The target was the excreted virulence factor EspC (Type VII ESX diderm) from Micromonosporaceae, or possibly one domain of it. Its binding site ran along two helices and the loop joining them, a largely hydrophobic surface dotted with acidic residues and histidines.

Target sequence: MASIHEVKAGLAQAMAHGGATIQEIRAAREMLEGIMGDVRVLGAGTGHPHINATINACEQGLEYLHEVSNLIYGANEATRNYGDRLG

The starting design was a 90-residue minibinder: MSKEEKKKAAKKAAKELKEMVKALGGTEKVKMINKERVEKAIEILKKIKKKLEEAKKNGDFGKSPPLDEVIEAIEVILIILEALDEGMKK

In silico complex, binder last:
């Protein structure tokens, strides 16, 4: 049977991995927002309807990334609460 | 729209984006695009996709979030970004 010490150490590792993933998602979203702004400027006044579809697809992806980061954050909070209860 | 139809539409849009970027190469519009940011975004998104594929394989989140849809969205973004990056190669 794993000791409480060993369980708490495993929880700390899981929370660290989650935090790193949240930061990676934040960085990717910021870069995508900048890139999408550039693509909008590139396509402005050109009449390329597939450029608009491209931007819309990227915006949908940004929403999914945001949702994933929120879910990882919630999982980390639940993990922290469980670890606190182990004493 | 099915997963295959979404990817096919993304590849078509990516082809048109790549051709437009190549045709406008050397213009101020293309020069203002930060290629290093595009390349770094591709690297980070591939890393995130791999982590989500592992989470799905391990069952880390169960059925929430819908990891298949998130991974698919990242694949669509990568198709578009890789076309943009290729169009900017000169």

All structures and outcomes here were computed, and none came from an assay. Each trial mutated the reference, meaning the best binder up to that point.

## Trial 1: Position 16

Glu16→Asp left predicted binding unchanged and was not kept. The shorter acid still rested against target His50 but no longer hydrogen-bonded to it, suggesting that the bond contributed little.

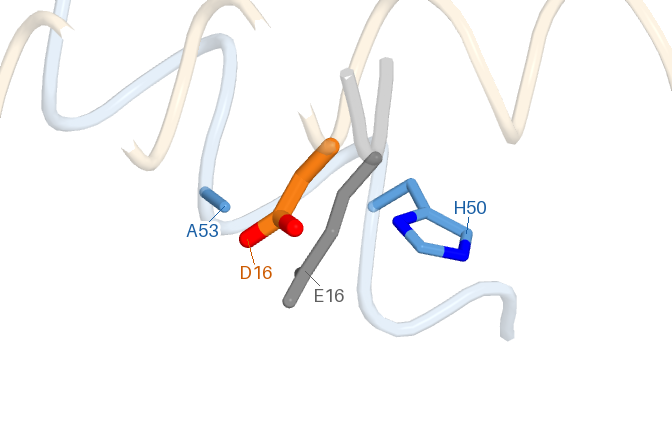
Glu16→Asp near target His50 and Ala53, with the old binder laid onto the new pose, the old side chain gray, the new one orange and target residues blue. Throughout, dashed lines are the polar contacts of just the one model drawn; the description keeps to bonds found in a majority of the models.

## Trial 2: Positions 24 and 40

Leu24→Phe with Lys40→Leu ranked lower than the reference. Position 24 still met target Leu42, and position 40 still met target Met31, so the contacts did not explain the loss. Either the bulkier ring or the missing charge could have been responsible.

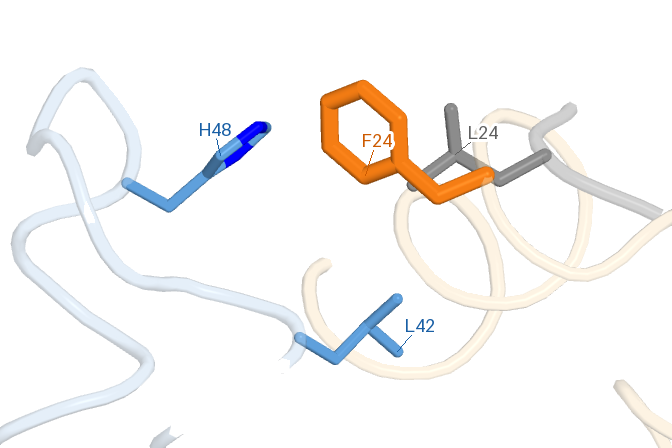
Leu24→Phe beside target Leu42 and His48.

## Trial 3: Position 17

Leu17→Asn gave a large predicted loss. Leucine had lain against target Ile51, whereas the variant could not be placed reliably on the target. A polar amide was probably costly to bury among hydrophobic side chains.

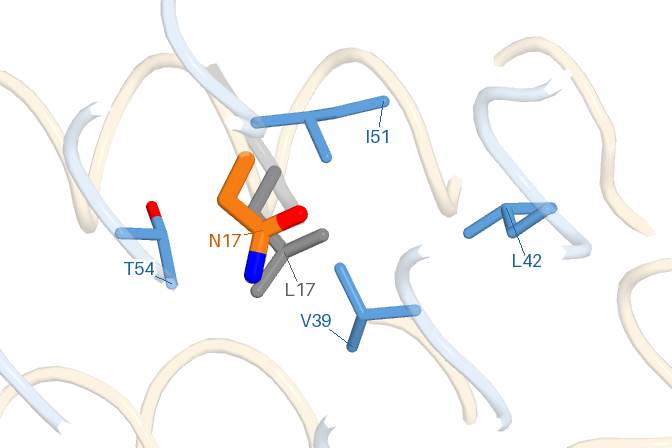
Leu17→Asn with target Val39, Leu42, Ile51 and Thr54.

## Trial 4: Position 77

Ile77→Arg was predicted to be very harmful. Isoleucine had fitted against target Leu32, Cys58 and Gly61, and with arginine no dependable binding mode emerged. This uncharged patch likely offered neither room nor a partner for a long, positive side chain.

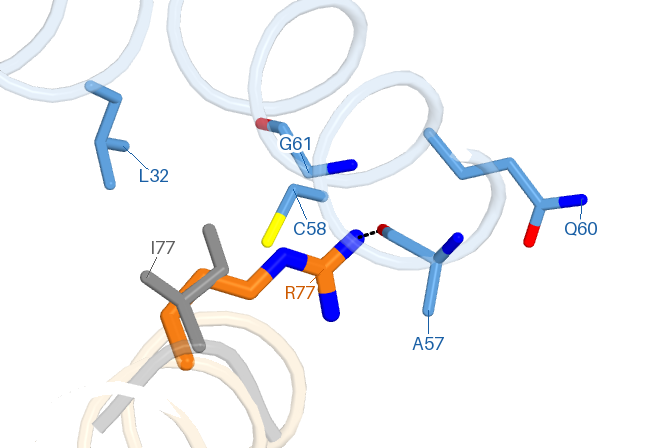
Ile77→Arg among target Leu32, Cys58 and Gly61.

## Trial 5: Position 29

With Lys29→Phe, predicted binding was sharply reduced. The lysine, in the binder's second helix, had leaned on target Leu42, but the variant's placement was uncertain. A rigid ring may not have fitted where a flexible chain did, even beside a hydrophobic partner.

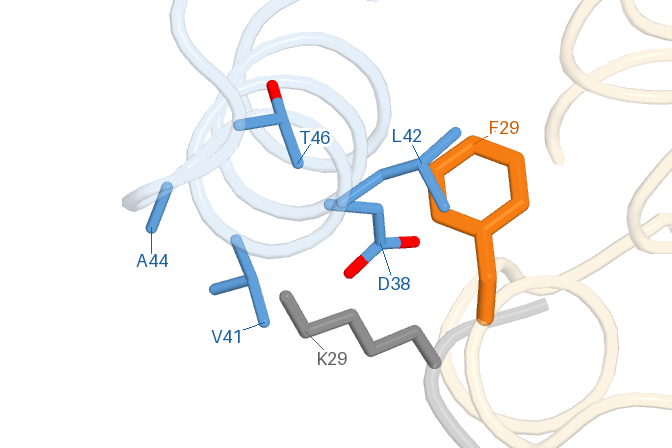
Lys29→Phe, laid onto the earlier design's pose, near target Asp38, Val41 and Leu42.

## Trial 6: Positions 33 and 69

Ile33→Met plus Glu69→Gly was inferior by the score. Binder Ile33 had only grazed target Asp38 and Leu42, while binder Glu69 had packed against and hydrogen-bonded to target Tyr64. The new complex was too uncertain to interpret. Glycine may have loosened the binder's fourth helix, though neither mutation was tested alone.

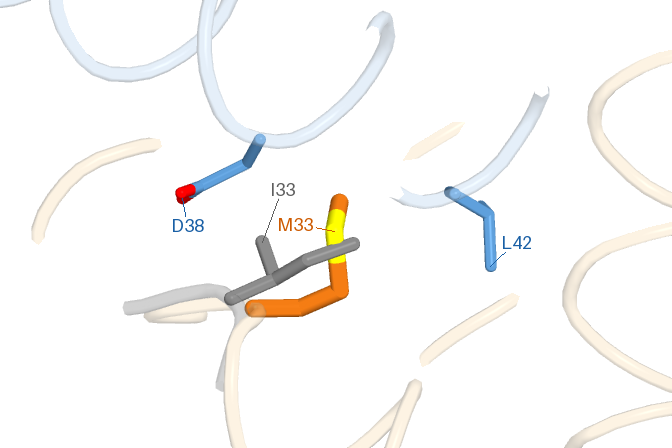
Ile33→Met beside target Asp38 and Leu42.

## Trial 7: Position 12

Lys12→Arg was predicted to be harmless, but was not adopted. Lysine had just brushed target His50, and arginine made no lasting contact, as might be expected at the edge of an interface.

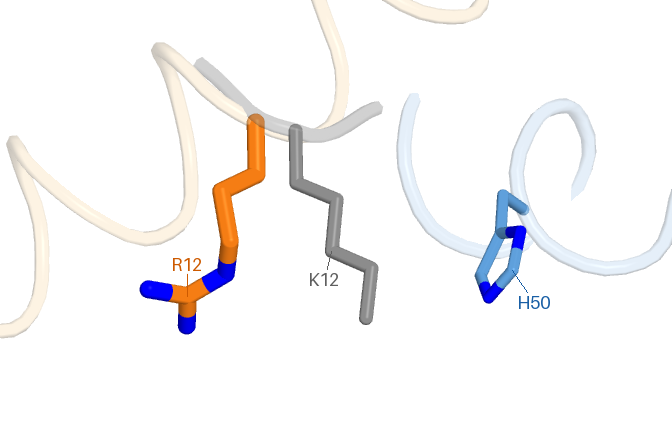
Lys12→Arg near target His50.

## Trial 8: Positions 16 and 80

Combining Glu16→Val and Ile80→Ala produced a predicted loss. Valine touched target His48 and His50 without the old hydrogen bond, and binder Lys51 picked up target His17. Isoleucine had covered target Thr54 and Cys58, whereas alanine scarcely reached Thr54. Since the hydrogen bond had seemed dispensable in trial 1, lost packing at position 80 was a plausible, unproven cause.

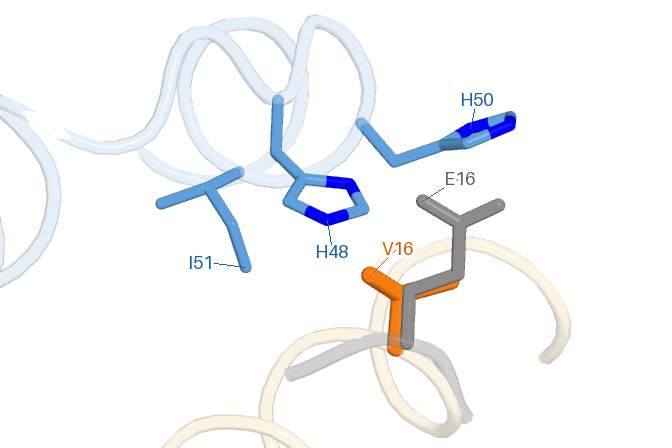
Glu16→Val with target His48, His50 and Ile51.

## Trial 9: Positions 20 and 30

The variant carrying Met20→Asn and Val30→Leu ranked lower. Methionine had nestled among target Leu42, His48 and Ile51, but asparagine only skimmed His48 and His50. Position 30 remained marginal to target Leu42. Binder Met32 gained target Val41, yet binder Leu17, Val70 and Ile80 lost target Ile51, Tyr64 and Thr54, respectively, hinting at a shift along the whole interface.

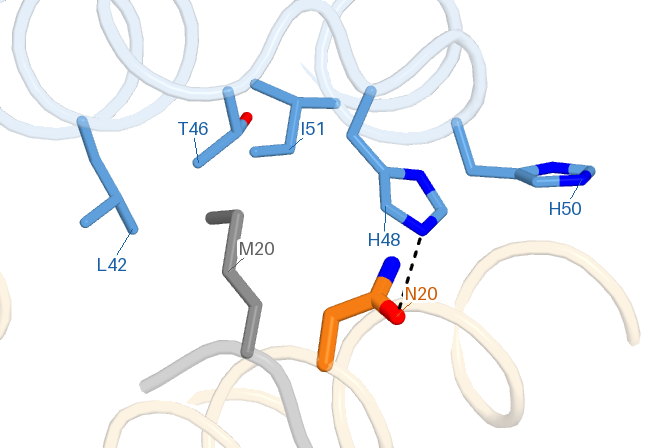
Met20→Asn near target Leu42, His48, His50 and Ile51.

## Trial 10: Positions 33 and 61

Ile33→Leu with Phe61→Tyr brought a large predicted gain and became the reference. Both sat in binder loops. Leucine settled onto target Leu42, which isoleucine had hardly reached, and tyrosine spanned target Leu71, Ile72 and Ala75, where phenylalanine had met only Ile72. Binder Met32 also gained target Val41 and Leu42, and binder Lys51 gained target Thr21. Fuller packing at both ends of the site probably helped, although this trial could not divide the credit.

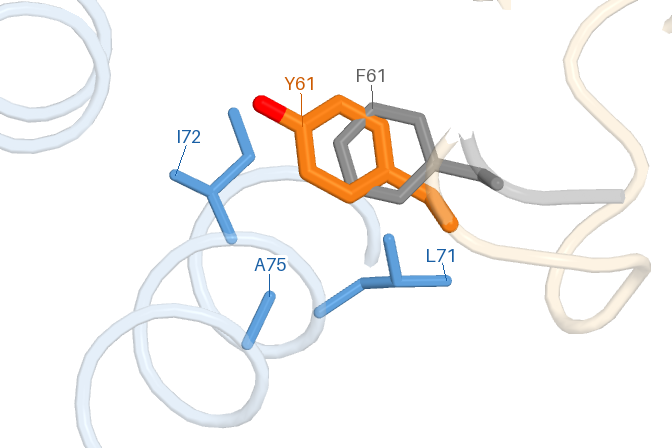
Phe61→Tyr with target Leu71, Ile72 and Ala75.

## Trial 11: Position 27

Thr27→Lys ranked about level with the new reference and was left out. Neither side chain at this loop position stayed in contact with the target.

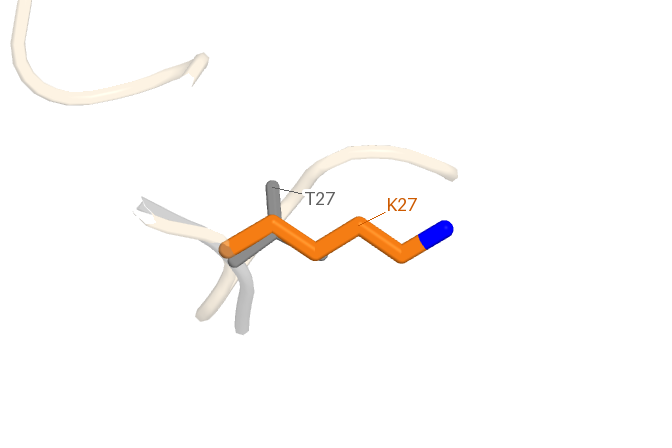
Thr27→Lys, with no target residue close enough to draw.

## Trial 12: Positions 20 and 48

Met20→Glu and Ile48→Val together greatly reduced predicted binding. Glutamate hydrogen-bonded to target His48 and touched His50 and Ile51, but gave up methionine's contacts with target Leu42 and Gly43. Binder position 48 kept target Glu24 and Ile25. Binder Leu33 gained target Asp38, while binder Met32 lost target Leu42, binder Leu45 lost target Leu32, and binder Glu69 lost its hydrogen bond to target Tyr64. As in trial 9, polarity at position 20 was a likely culprit, though again not isolated.

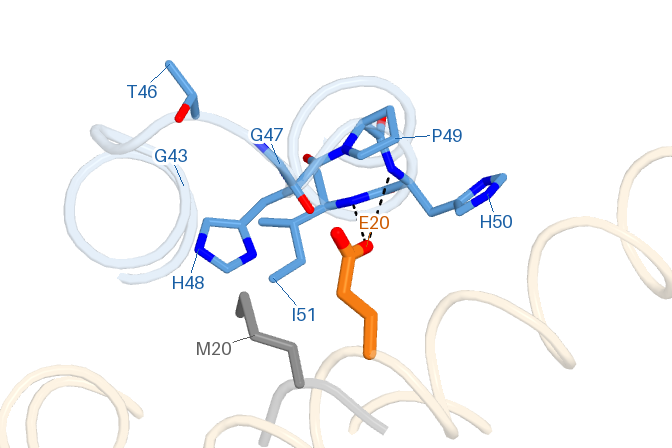
Met20→Glu near target Gly43, His48, His50 and Ile51.

## Trial 13: Positions 33 and 45

Leu33→Arg paired with Leu45→Met was far inferior by the score. Arginine traded packing against target Leu42 for a salt bridge to target Asp38, which binder Asn34 now also touched and hydrogen-bonded. Methionine met target Leu65 instead of Ala28 and Leu32. The contacts that binder Met32 and Lys51 had gained in trial 10 disappeared. The new polar interactions apparently could not make up for the lost packing.

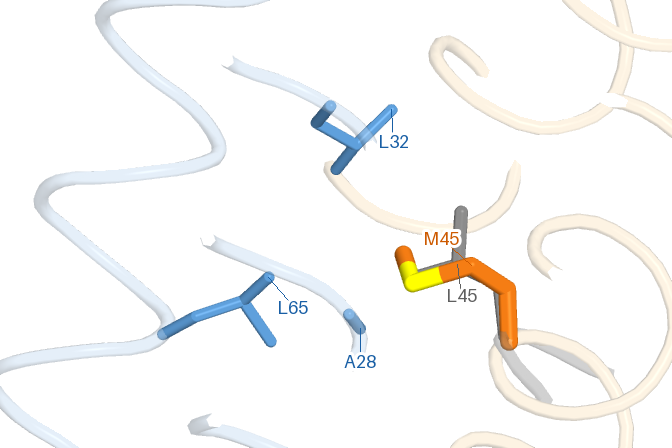
Leu45→Met among target Ala28, Leu32 and Leu65.

## Trial 14: Position 66

Pro66→Leu ranked higher and was carried forward into the reference. Proline had made no consistent target contact, while leucine reached target Glu67, Val68 and Leu71. It probably extended the hydrophobic patch begun by binder Tyr61, and removing proline may also have altered the backbone of the fourth helix.

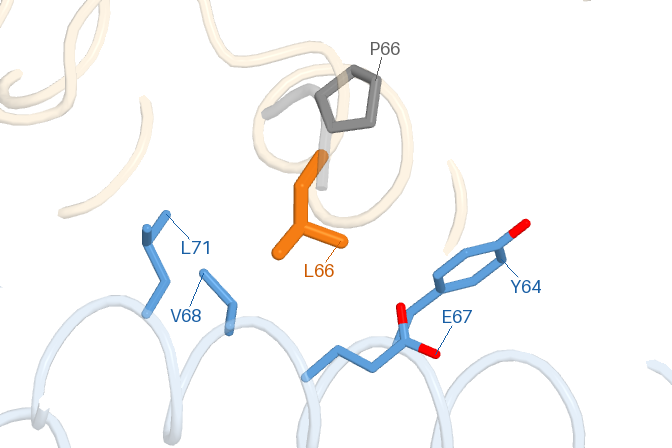
Pro66→Leu with target Tyr64, Glu67, Val68 and Leu71.

## Trial 15: Positions 27 and 70

After Thr27→Lys and Val70→Thr, predicted binding was essentially unchanged, and the reference stood. Threonine, close to valine in shape, kept target Tyr64 and Val68 and added Leu65. Binder Leu66 gained target Tyr64, while binder Ile80 lost target Cys58. With Thr27→Lys already neutral alone, position 70 appeared to tolerate a hydroxyl.

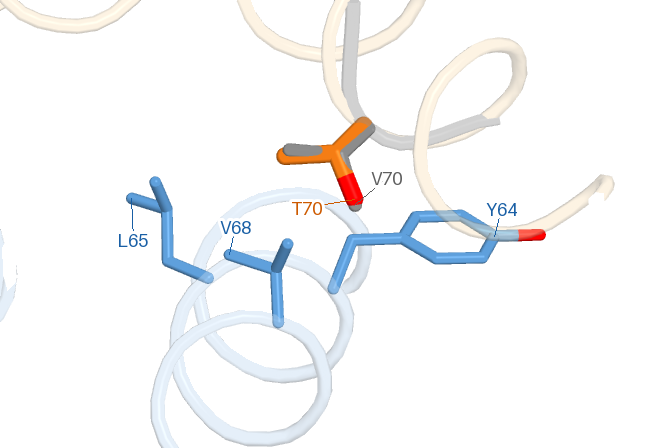
Val70→Thr beside target Tyr64, Leu65 and Val68.

## Trial 16: Position 61

The reversion Tyr61→Phe was predicted to be harmful, so tyrosine stayed. Both rings contacted target Leu71, Ile72 and Ala75. This isolated a benefit from the hydroxyl in this design, though the contacts did not reveal why.

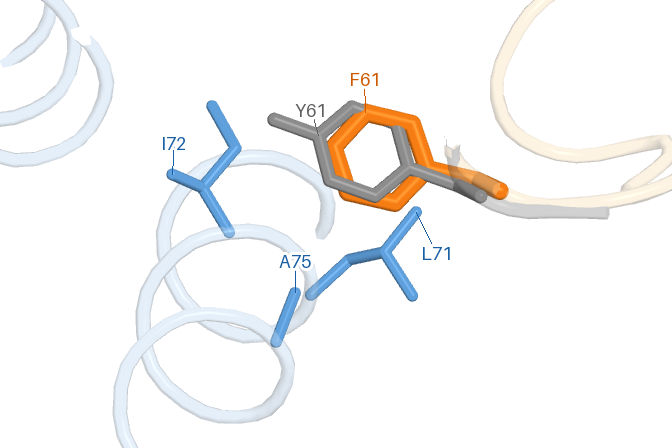
Tyr61→Phe with target Leu71, Ile72 and Ala75.

## Trial 17: Position 34

Asn34→Leu resulted in a predicted loss. Asparagine had had no regular target partner, whereas leucine reached target Ile35 and Asp38, and binder Leu17 gained target Thr54. However, binder Lys29 and Leu33 lost target Leu42, and binder Met32 lost target Val41. The new contact may have pulled the loop out of a better arrangement.

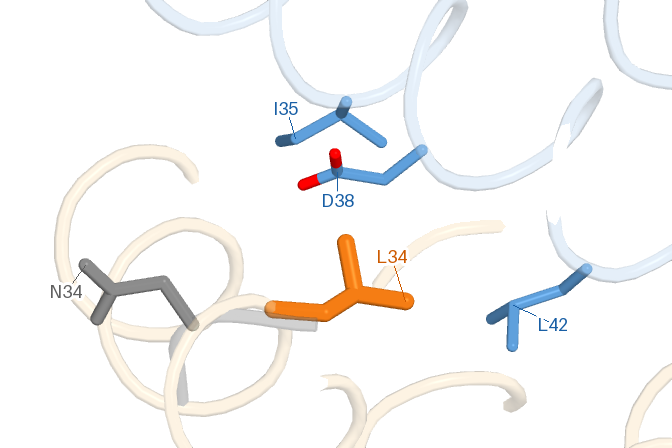
Asn34→Leu near target Ile35, Asp38 and Leu42.

## The final design and the target's preferences

The best design came from trial 14, carried Ile33→Leu, Phe61→Tyr and Pro66→Leu, and ranked far higher than the start.

Final sequence: MSKEEKKKAAKKAAKELKEMVKALGGTEKVKMLNKERVEKAIEILKKIKKKLEEAKKNGDYGKSPLLDEVIEAIEVILIILEALDEGMKK

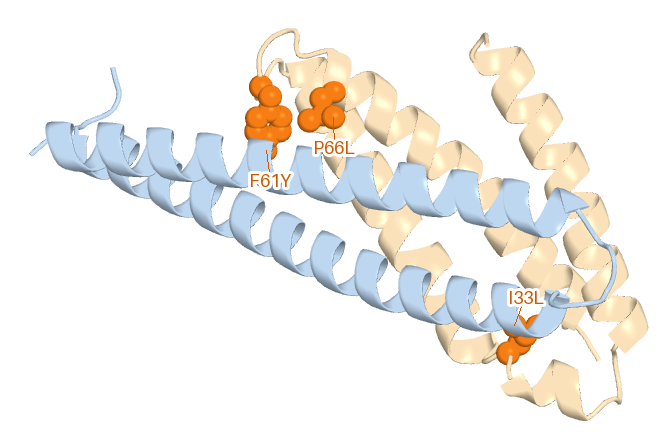
The final complex, with the target pale blue, the binder pale orange and side chains that differ from the start as orange spheres.

The predictions favored hydrophobic coverage along the whole site. In the middle, binder Leu45, Ile77, Ile80 and Leu81 supplied aliphatic side chains around target Leu32 and Cys58. Binder Arg37 formed a salt bridge with target Asp38, as did binder Lys47 and Lys51 with target Glu24, though these three were never mutated. At one end, target Leu42 and its neighbors were best served by binder Leu17, Met20, Leu24, Leu33 and a flexible Lys29. At the other, the patch around target Leu71 favored tyrosine at binder position 61 and leucine at 66.

Binder positions 12, 16 and 70 tolerated conservative mutations, and 27 accepted lysine. The predictions argued against asparagine at 17, arginine at 77, phenylalanine at 29 and leucine at 34. Paired mutations also cast doubt on polar residues at 20, arginine at 33 and a small side chain at 80. Above all, they disfavored new contacts, polar or hydrophobic, that came at the expense of packing around target Leu42.